# A minibinder against a bacterial DUF5615 domain-containing protein

The starting design was a helical minibinder of 70 residues, lying against a bacterial DUF5615 domain-containing protein mainly through its first two helices and the loop between them. Structures and outcomes alike were computed, with nothing measured.

Target: MKFMIDRCAGRRLAAWLRNNGHDVLEAHALGPDPGDEALLERAAAEGRVFITLDKDYGELIFLHRVSHSGLIRLPDLTMSERIALVEKLIKDYRSQMELGCVITIQAGRVRTSSPTDYRHQANDNHK

Starting binder: QLSERDRRILEVLRERDRGELPPDFYAELDFLADGEIASESLVREVARLRSPRLRAAVLLAFRIAAIRNQ

A model of the two together, with the target as the first chain:
Amino acid sequence: MKFMIDRCAGRRLAAWLRNNGHDVLEAHALGPDPGDEALLERAAAEGRVFITLDKDYGELIFLHRVSHSGLIRLPDLTMSERIALVEKLIKDYRSQMELGCVITIQAGRVRTSSPTDYRHQANDNHK
Amino acid sequence: QLSERDRRILEVLRERDRGELPPDFYAELDFLADGEIASESLVREVARLRSPRLRAAVLLAFRIAAIRNQ
Repeated sequence: MKFMIDRCAGRRLAAWLRNNGHDVLEAHALGPDPGDEALLERAAAEGRVFITLDKDYGELIFLHRVSHSGLIRLPDLTMSERIALVEKLIKDYRSQMELGCVITIQAGRVRTSSPTDYRHQANDNHK
Repeated sequence: QLSERDRRILEVLRERDRGELPPDFYAELDFLADGEIASESLVREVARLRSPRLRAAVLLAFRIAAIRNQ
């Protein structure tokens, strides 16, 4: 799969994903911080699932309707726990990631949201 | 007394309430409830949503967020 790893999500996670055959772009490698909206738009343009710990992306996606190709908000875990969680998500929620779902973890449970507008998704690239 | 953010949240929720709920909307609620304790005005407006399932899910998300911020 294709991922973009936010600055807060950690470089060991990015390395693990690459070692497991995924195409990874780390946000810090893009130079000075271009801002949250620009990162999300870049990930959308390249079809990358965006991995972050930052709660502020919800406002961009759900209130400001910034385009995306899927987002995972991870809880604040140790790096080894974070990697184990992402491994589980890729195994069990790959289809949801490919559909562009938003994924959060609440009280140890995986929660998802389907894309907001099914007609836009069903029309694929018409809009 | 709705803040601009609360008005935007309520508009999104009313849109969900008027339409068919997507099969999954729970991660959206986690984000919308995160960060601030919902005002009494927002809670009152959420209690007026027509869908019992949406209303219950949103109020629970607000309650969990309030507990976490204490």

The binder's first helix rested on target Leu63, and its Glu15 paired with target Arg65. The loop and second helix ran along target residues Arg111 to Ser114. Further along, binder Phe31 lay among target side chains including Phe62 and Val102, and binder Asp34 paired with target Arg73. Each mutant was compared with the incumbent, the best design up to that point.

## The loop and its flanking helices

We began with P23A+E28L+R68G. Loop residue Pro23 had only grazed target Ser114, Glu28 in the second helix had leaned on target Phe62, and Arg68 in the fourth had hydrogen-bonded to target Gln106. In this binder, the combination was predicted to boost binding greatly, and it became the incumbent.

The binder shifted. Ala23 made a backbone hydrogen bond with target Ser114, Gly68 had no stable contact, and Leu28 stayed on target Phe62, joined by binder Val12, Arg16 and Asp24. Alanine offers the backbone NH that proline lacks, and leucine suits an aromatic neighbour, but no mutation could be credited alone.

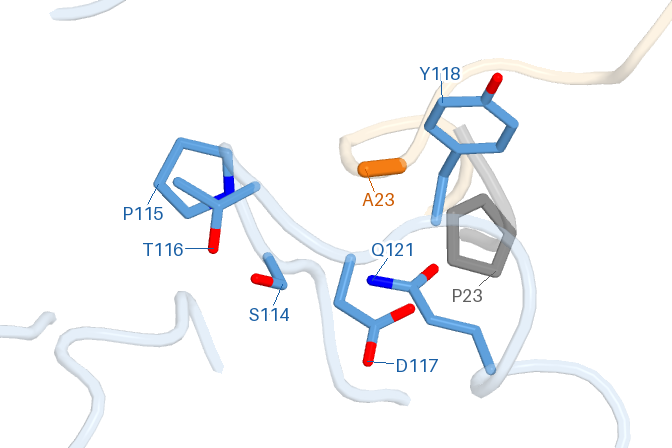
P23A near target Ser114 and Asp117, with the old side chain gray, the new one orange and target residues blue. Only one of the repeated predictions is pictured each time, with dashes for its possible hydrogen bonds; some don't hold up in repeat predictions, and the text doesn't count them.

Next came R16Y+P22F+Y26N. Arg16 in the first helix had touched target Phe62, Pro22 had no lasting contact, and Tyr26 in the second helix had lain against target Gln106 and Arg111. Modeling suggested that the binder lost much of its affinity. It could not be placed reliably, and the lost ring at 26 was only one possible cause.

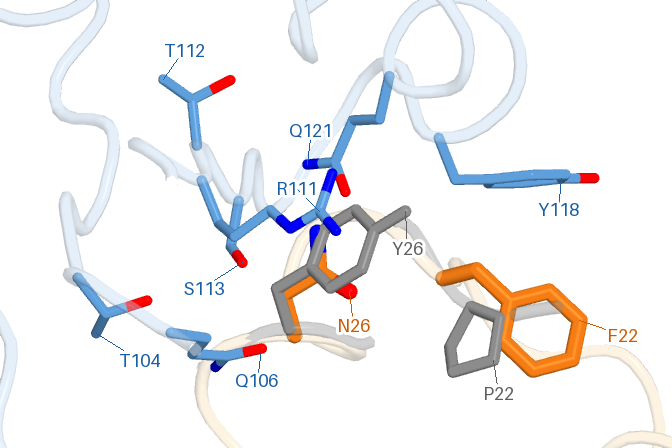
Y26N and P22F near target Gln106, Arg111 and Tyr118.

## Charged contacts and the patch around target Phe62

E15W replaced the first-helix glutamate that had paired with target Arg65. Placed in the incumbent, it seemed strongly unfavorable to predicted binding. No dependable complex emerged, plausibly because tryptophan cannot supply the charge for that salt bridge.

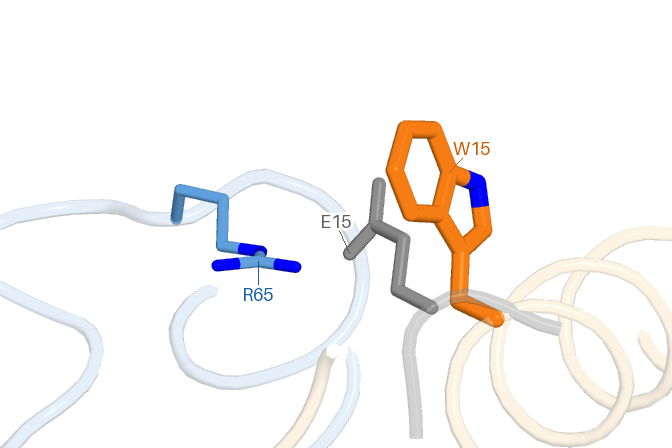
E15W beside target Arg65.

A27R changed a second-helix alanine that had sat against target Phe62 and Val102. Swapped into the incumbent, it severely impaired modelled binding. The arrangement became uncertain; a long, charged side chain probably had no room in this nonpolar spot.

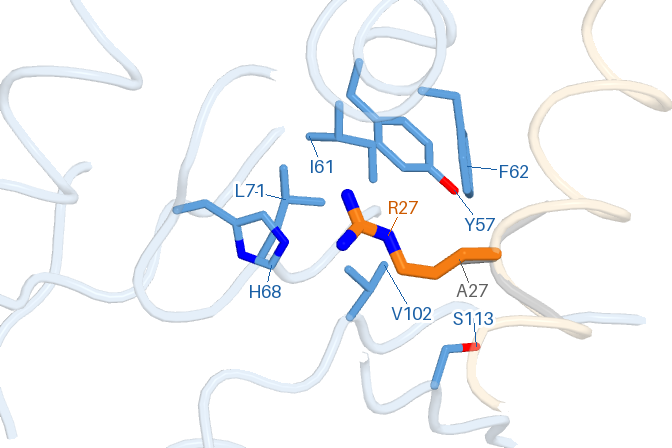
A27R among target Phe62, Val102 and Ser113.

In E11D+E20I+L28N, Glu11 had just reached target Arg65, Glu20 had brushed target Tyr118, and Leu28 had rested on target Phe62. The set sharply reduced predicted binding and left no trustworthy structure. A polar amide against the ring was a reasonable suspect, though it was never tried alone.

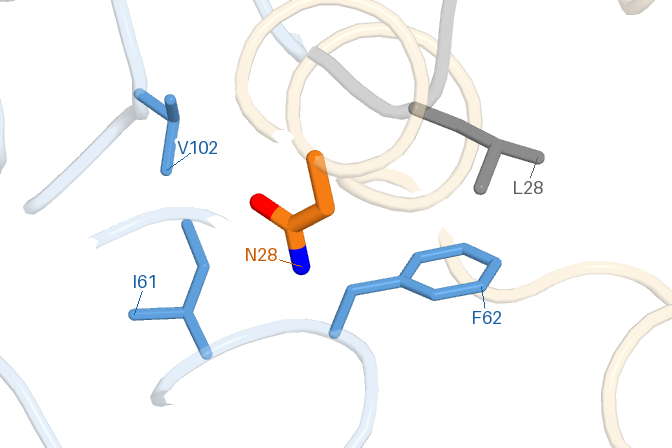
L28N near target Ile61, Phe62 and Val102.

E20Q+D30N+D34E altered that same loop glutamate and the second-helix aspartates paired with target Arg73. Asp30 had also hydrogen-bonded to target Tyr57, and Asp34 had touched target Lys55. The models suggested a steep loss of affinity, with no clear docking. Neutralizing one aspartate and lengthening the other may have upset the pairing.

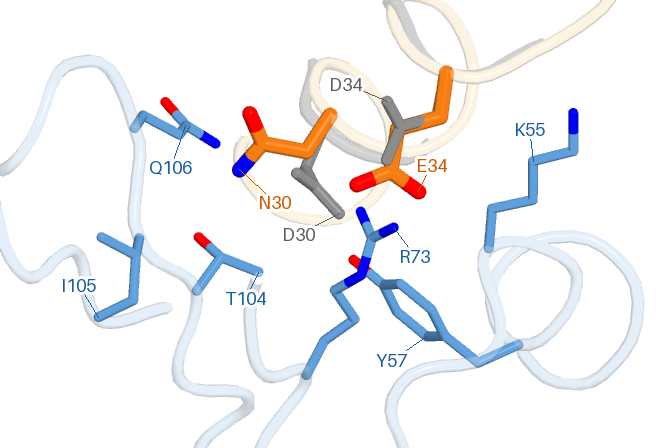
D30N and D34E near target Lys55, Tyr57 and Arg73.

## Along the target's Arg111 to Tyr118 stretch

A23I changed the loop alanine that had bonded to the backbone of target Ser114 and nestled against Asp117. It appeared highly unfavorable to computed binding. The binder found no settled position, suggesting that a branched side chain crowded this close approach.

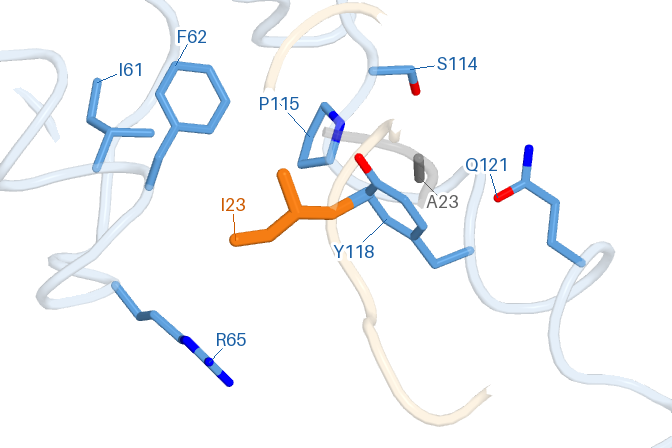
A23I near target Ser114, Pro115 and Tyr118.

A23L+D24N+L28K changed that alanine along with Asp24 and Leu28, both of which had touched target Phe62. Swapped in, these mutations badly impaired predicted binding, and the placement was unreliable. Bulk at 23 or a positive charge beside the ring could have been responsible.

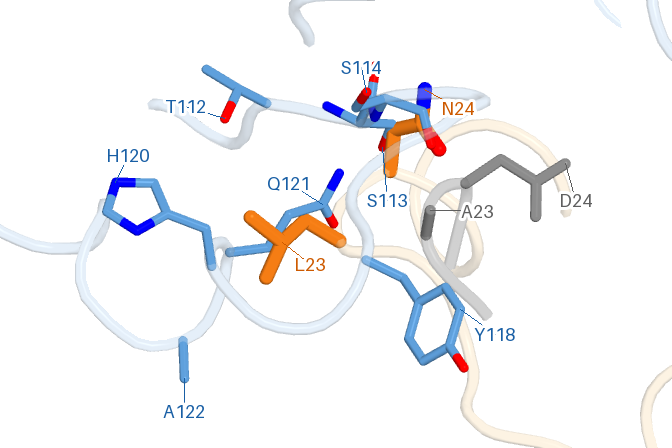
A23L and D24N near target Ser113, Ser114 and Tyr118.

Y26E replaced the tyrosine lying against target Gln106 and Arg111. In this binder, it was predicted to reduce binding greatly. Glu26 still touched target Arg111, but the binder moved: Val12 and Arg16 left target Phe62, and Ala23 lost its backbone bond. A broad ring apparently held this position better than a complementary charge did.

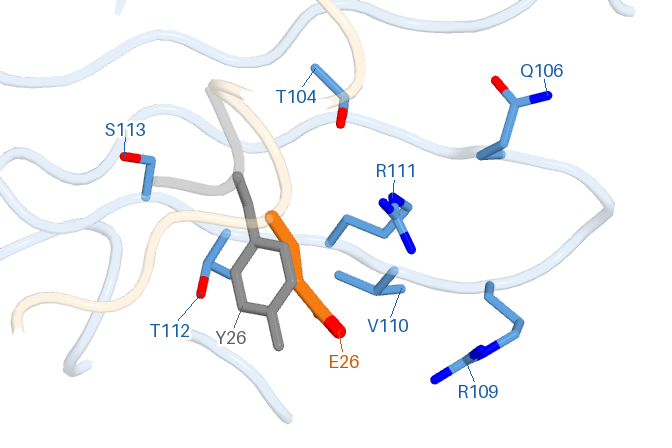
Y26E near target Gln106, Arg111 and Thr112.

E20F altered the loop glutamate that had only skimmed target Tyr118. Modeling suggested that much affinity was lost, and it gave no credible complex. So faint an original contact did not explain the result.

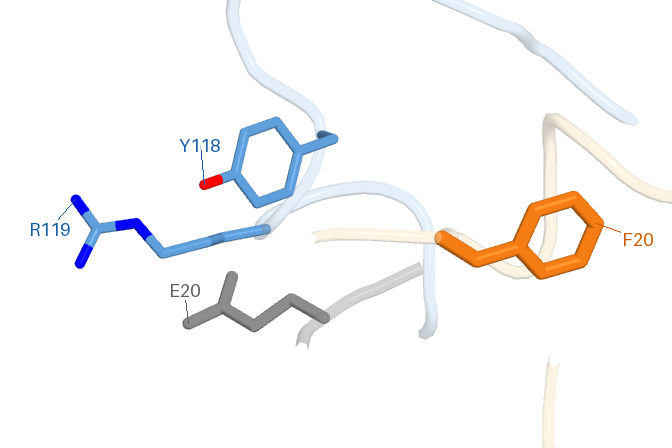
E20F near target Tyr118 and Arg119.

A23D+Y26D+I64E changed the alanine at target Ser114, the tyrosine at target Arg111, and a fourth-helix isoleucine without a regular partner. The trio seemed very unfavorable to modelled binding. Asp26 did form a salt bridge with target Arg111, but Asp23 merely grazed target Thr112, as Glu64 did target Gln106. Binder Val12, Arg16 and Asp24 all left target Phe62, losses the new ion pair apparently could not offset.

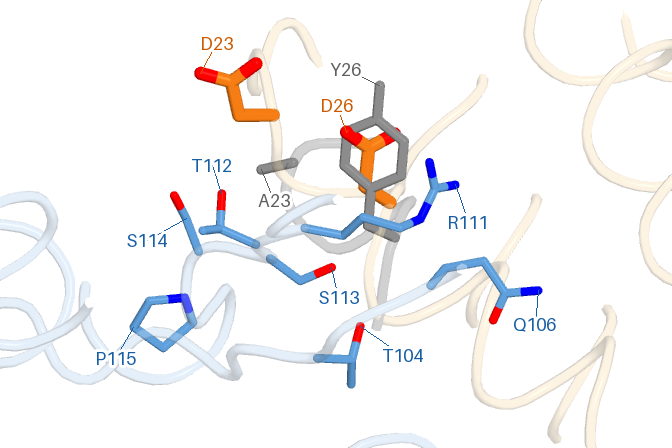
Y26D and A23D near target Arg111, Thr112 and Ser114.

A23E+A27G+L28E changed the same loop alanine and the neighbouring Ala27 and Leu28 on target Phe62. Introduced into the incumbent, they heavily impaired predicted binding, leaving its geometry unresolved. Glycine may have loosened the helix and stripped nonpolar cover, though either glutamate could also have contributed.

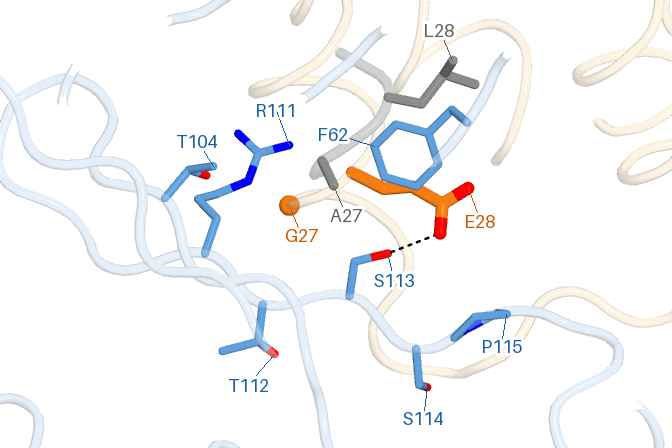
A27G and L28E near target Phe62, Thr112 and Ser113.

A23Y put an aromatic ring where alanine had met target Ser114 and Asp117. It markedly reduced predicted binding, and no convincing complex formed. As with isoleucine, limited space was the likely reason.

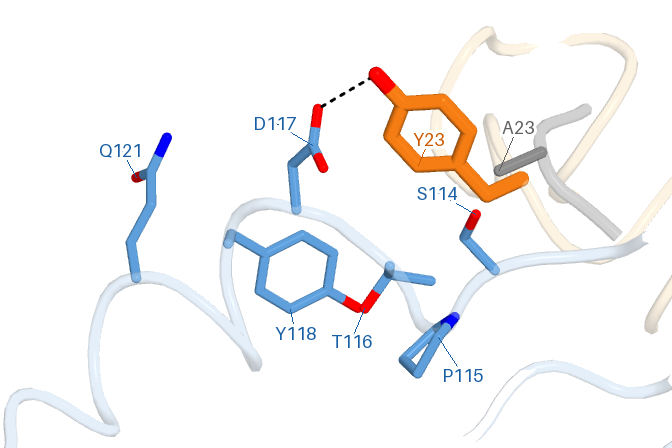
A23Y near target Ser114, Asp117 and Tyr118.

## The helical face and its connecting loop

In P22M+L28I+F31I, Pro22 had been free of stable contacts, Leu28 had touched target Phe62, and Phe31 had covered target Gly58, Glu59, Phe62 and Leu63. The models suggested a large drop in affinity and could not locate the binder with assurance. Isoleucines keep the nonpolar character, so shape or their weaker taste for helices may have mattered, as might the lost proline.

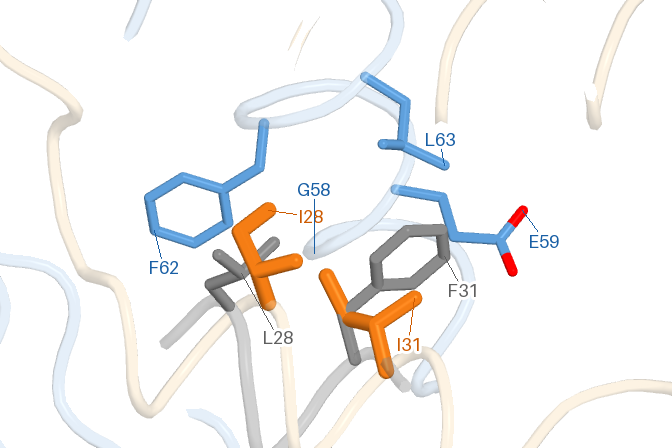
F31I and L28I near target Gly58, Glu59, Phe62 and Leu63.

E15D+R16S+D34H changed the partners of target Arg65, Phe62 and Arg73, respectively. Together they appeared strongly unfavorable to computed binding, with no reliable placement. Shorter reach in the first helix and a lost negative charge in the second were both plausible causes.

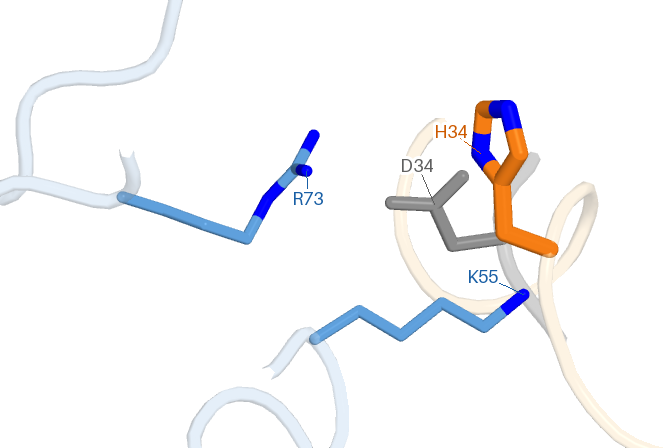
D34H near target Lys55 and Arg73.

A27N put an amide in place of the methyl group against target Phe62 and Val102. Swapped in, it greatly impaired predicted binding. Asn27 hydrogen-bonded to target Thr104, Ser113 and the backbone of Val102, yet binder Arg16 left target Phe62, and Ala23 lost its backbone bond. Accommodating the larger group probably cost more than its hydrogen bonds returned.

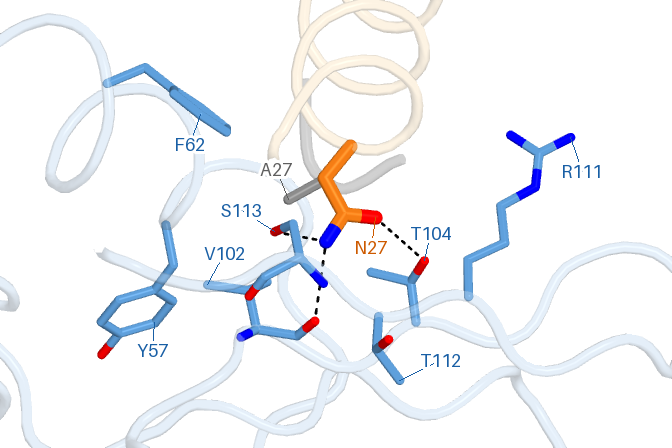
A27N near target Phe62, Val102, Thr104 and Ser113.

A23R lengthened the loop residue that had met target Ser114 and Asp117. In this binder, it was predicted to reduce binding sharply. Arg23 found no lasting partner despite that aspartate, and the binder shifted, pulling Val12, Arg16 and Asp24 off target Phe62. Size again seemed to outweigh chemistry.

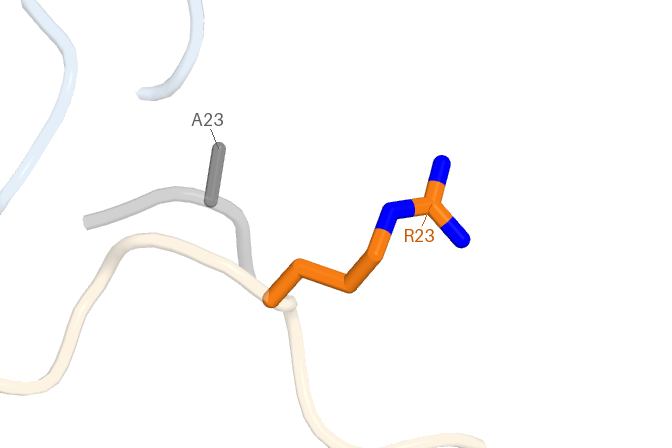
A23R, with no target residue close enough to be drawn.

Y26W changed the ring lying against target Gln106 and Arg111. Modeling suggested that the binder gained affinity, and this mutant became the incumbent. Trp26 kept the same partners, including backbone hydrogen bonds to target Gln106 and Ser113, while binder Arg8 left target Leu63. The contacts alone did not explain the gain, but the broader ring may have covered the arginine better.

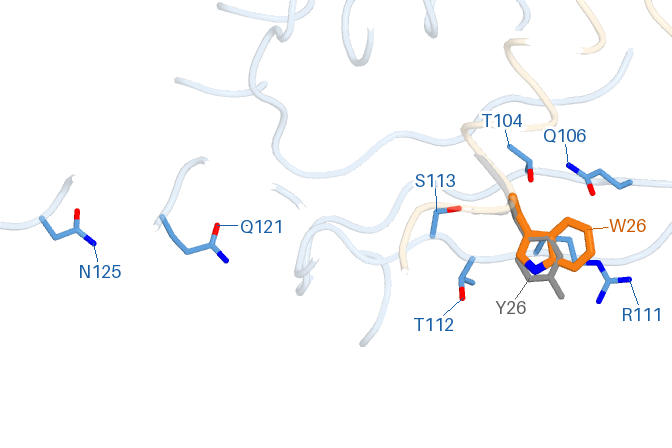
Y26W near target Gln106, Arg111 and Ser113.

R16M replaced the first-helix arginine resting on target Phe62. Placed in the new incumbent, it seemed strongly unfavorable to predicted binding, and the complex became uncertain. Methionine usually suits an aromatic neighbour, so arginine's charged tip may have mattered, perhaps through a cation–π interaction.

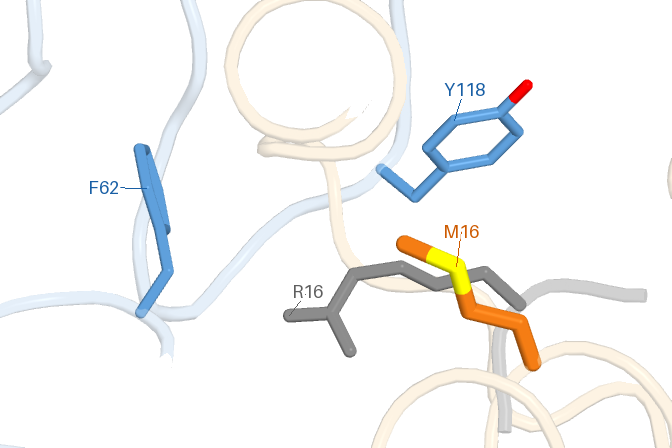
R16M near target Phe62 and Tyr118.

## What the target wants from a binder

The best design carried P23A+Y26W+E28L+R68G. It was predicted to bind far better than the start, with a confidently modelled interface.

Final binder: QLSERDRRILEVLRERDRGELPADFWALLDFLADGEIASESLVREVARLRSPRLRAAVLLAFRIAAIGNQ

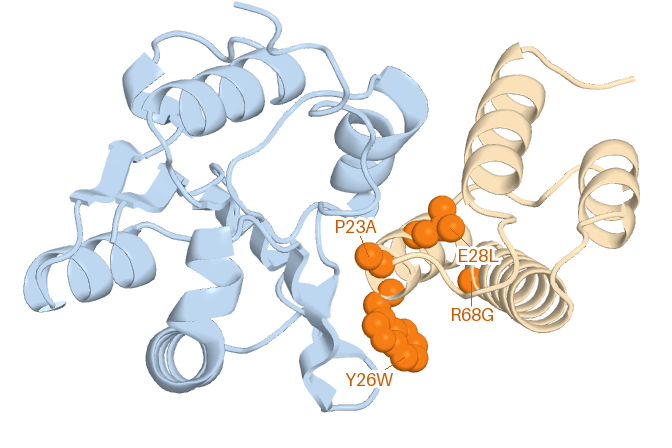
The final complex, with the target pale blue, the binder pale orange and the side chains that differ from the start as orange spheres.

The predictions favored surrounding target Phe62 with binder Val12, Arg16, Asp24, Ala27, Leu28 and Phe31. Single mutations supported arginine at binder position 16, alanine at 23 and 27, and a large aromatic at 26 against target Gln106 and Arg111, preferably tryptophan.

Around that core, the models favored binder Glu15 facing target Arg65, and Asp30 and Asp34 facing target Arg73. Those aspartates, like Leu28 and Phe31, were changed only in combinations, so their individual importance remained less certain.

The predictions argued against larger side chains at binder positions 23 and 27, acids at 26, and aromatics replacing Glu15 or Glu20. They did not reward a new hydrogen bond or salt bridge when it came with lost contact at target Phe62 and Ser114.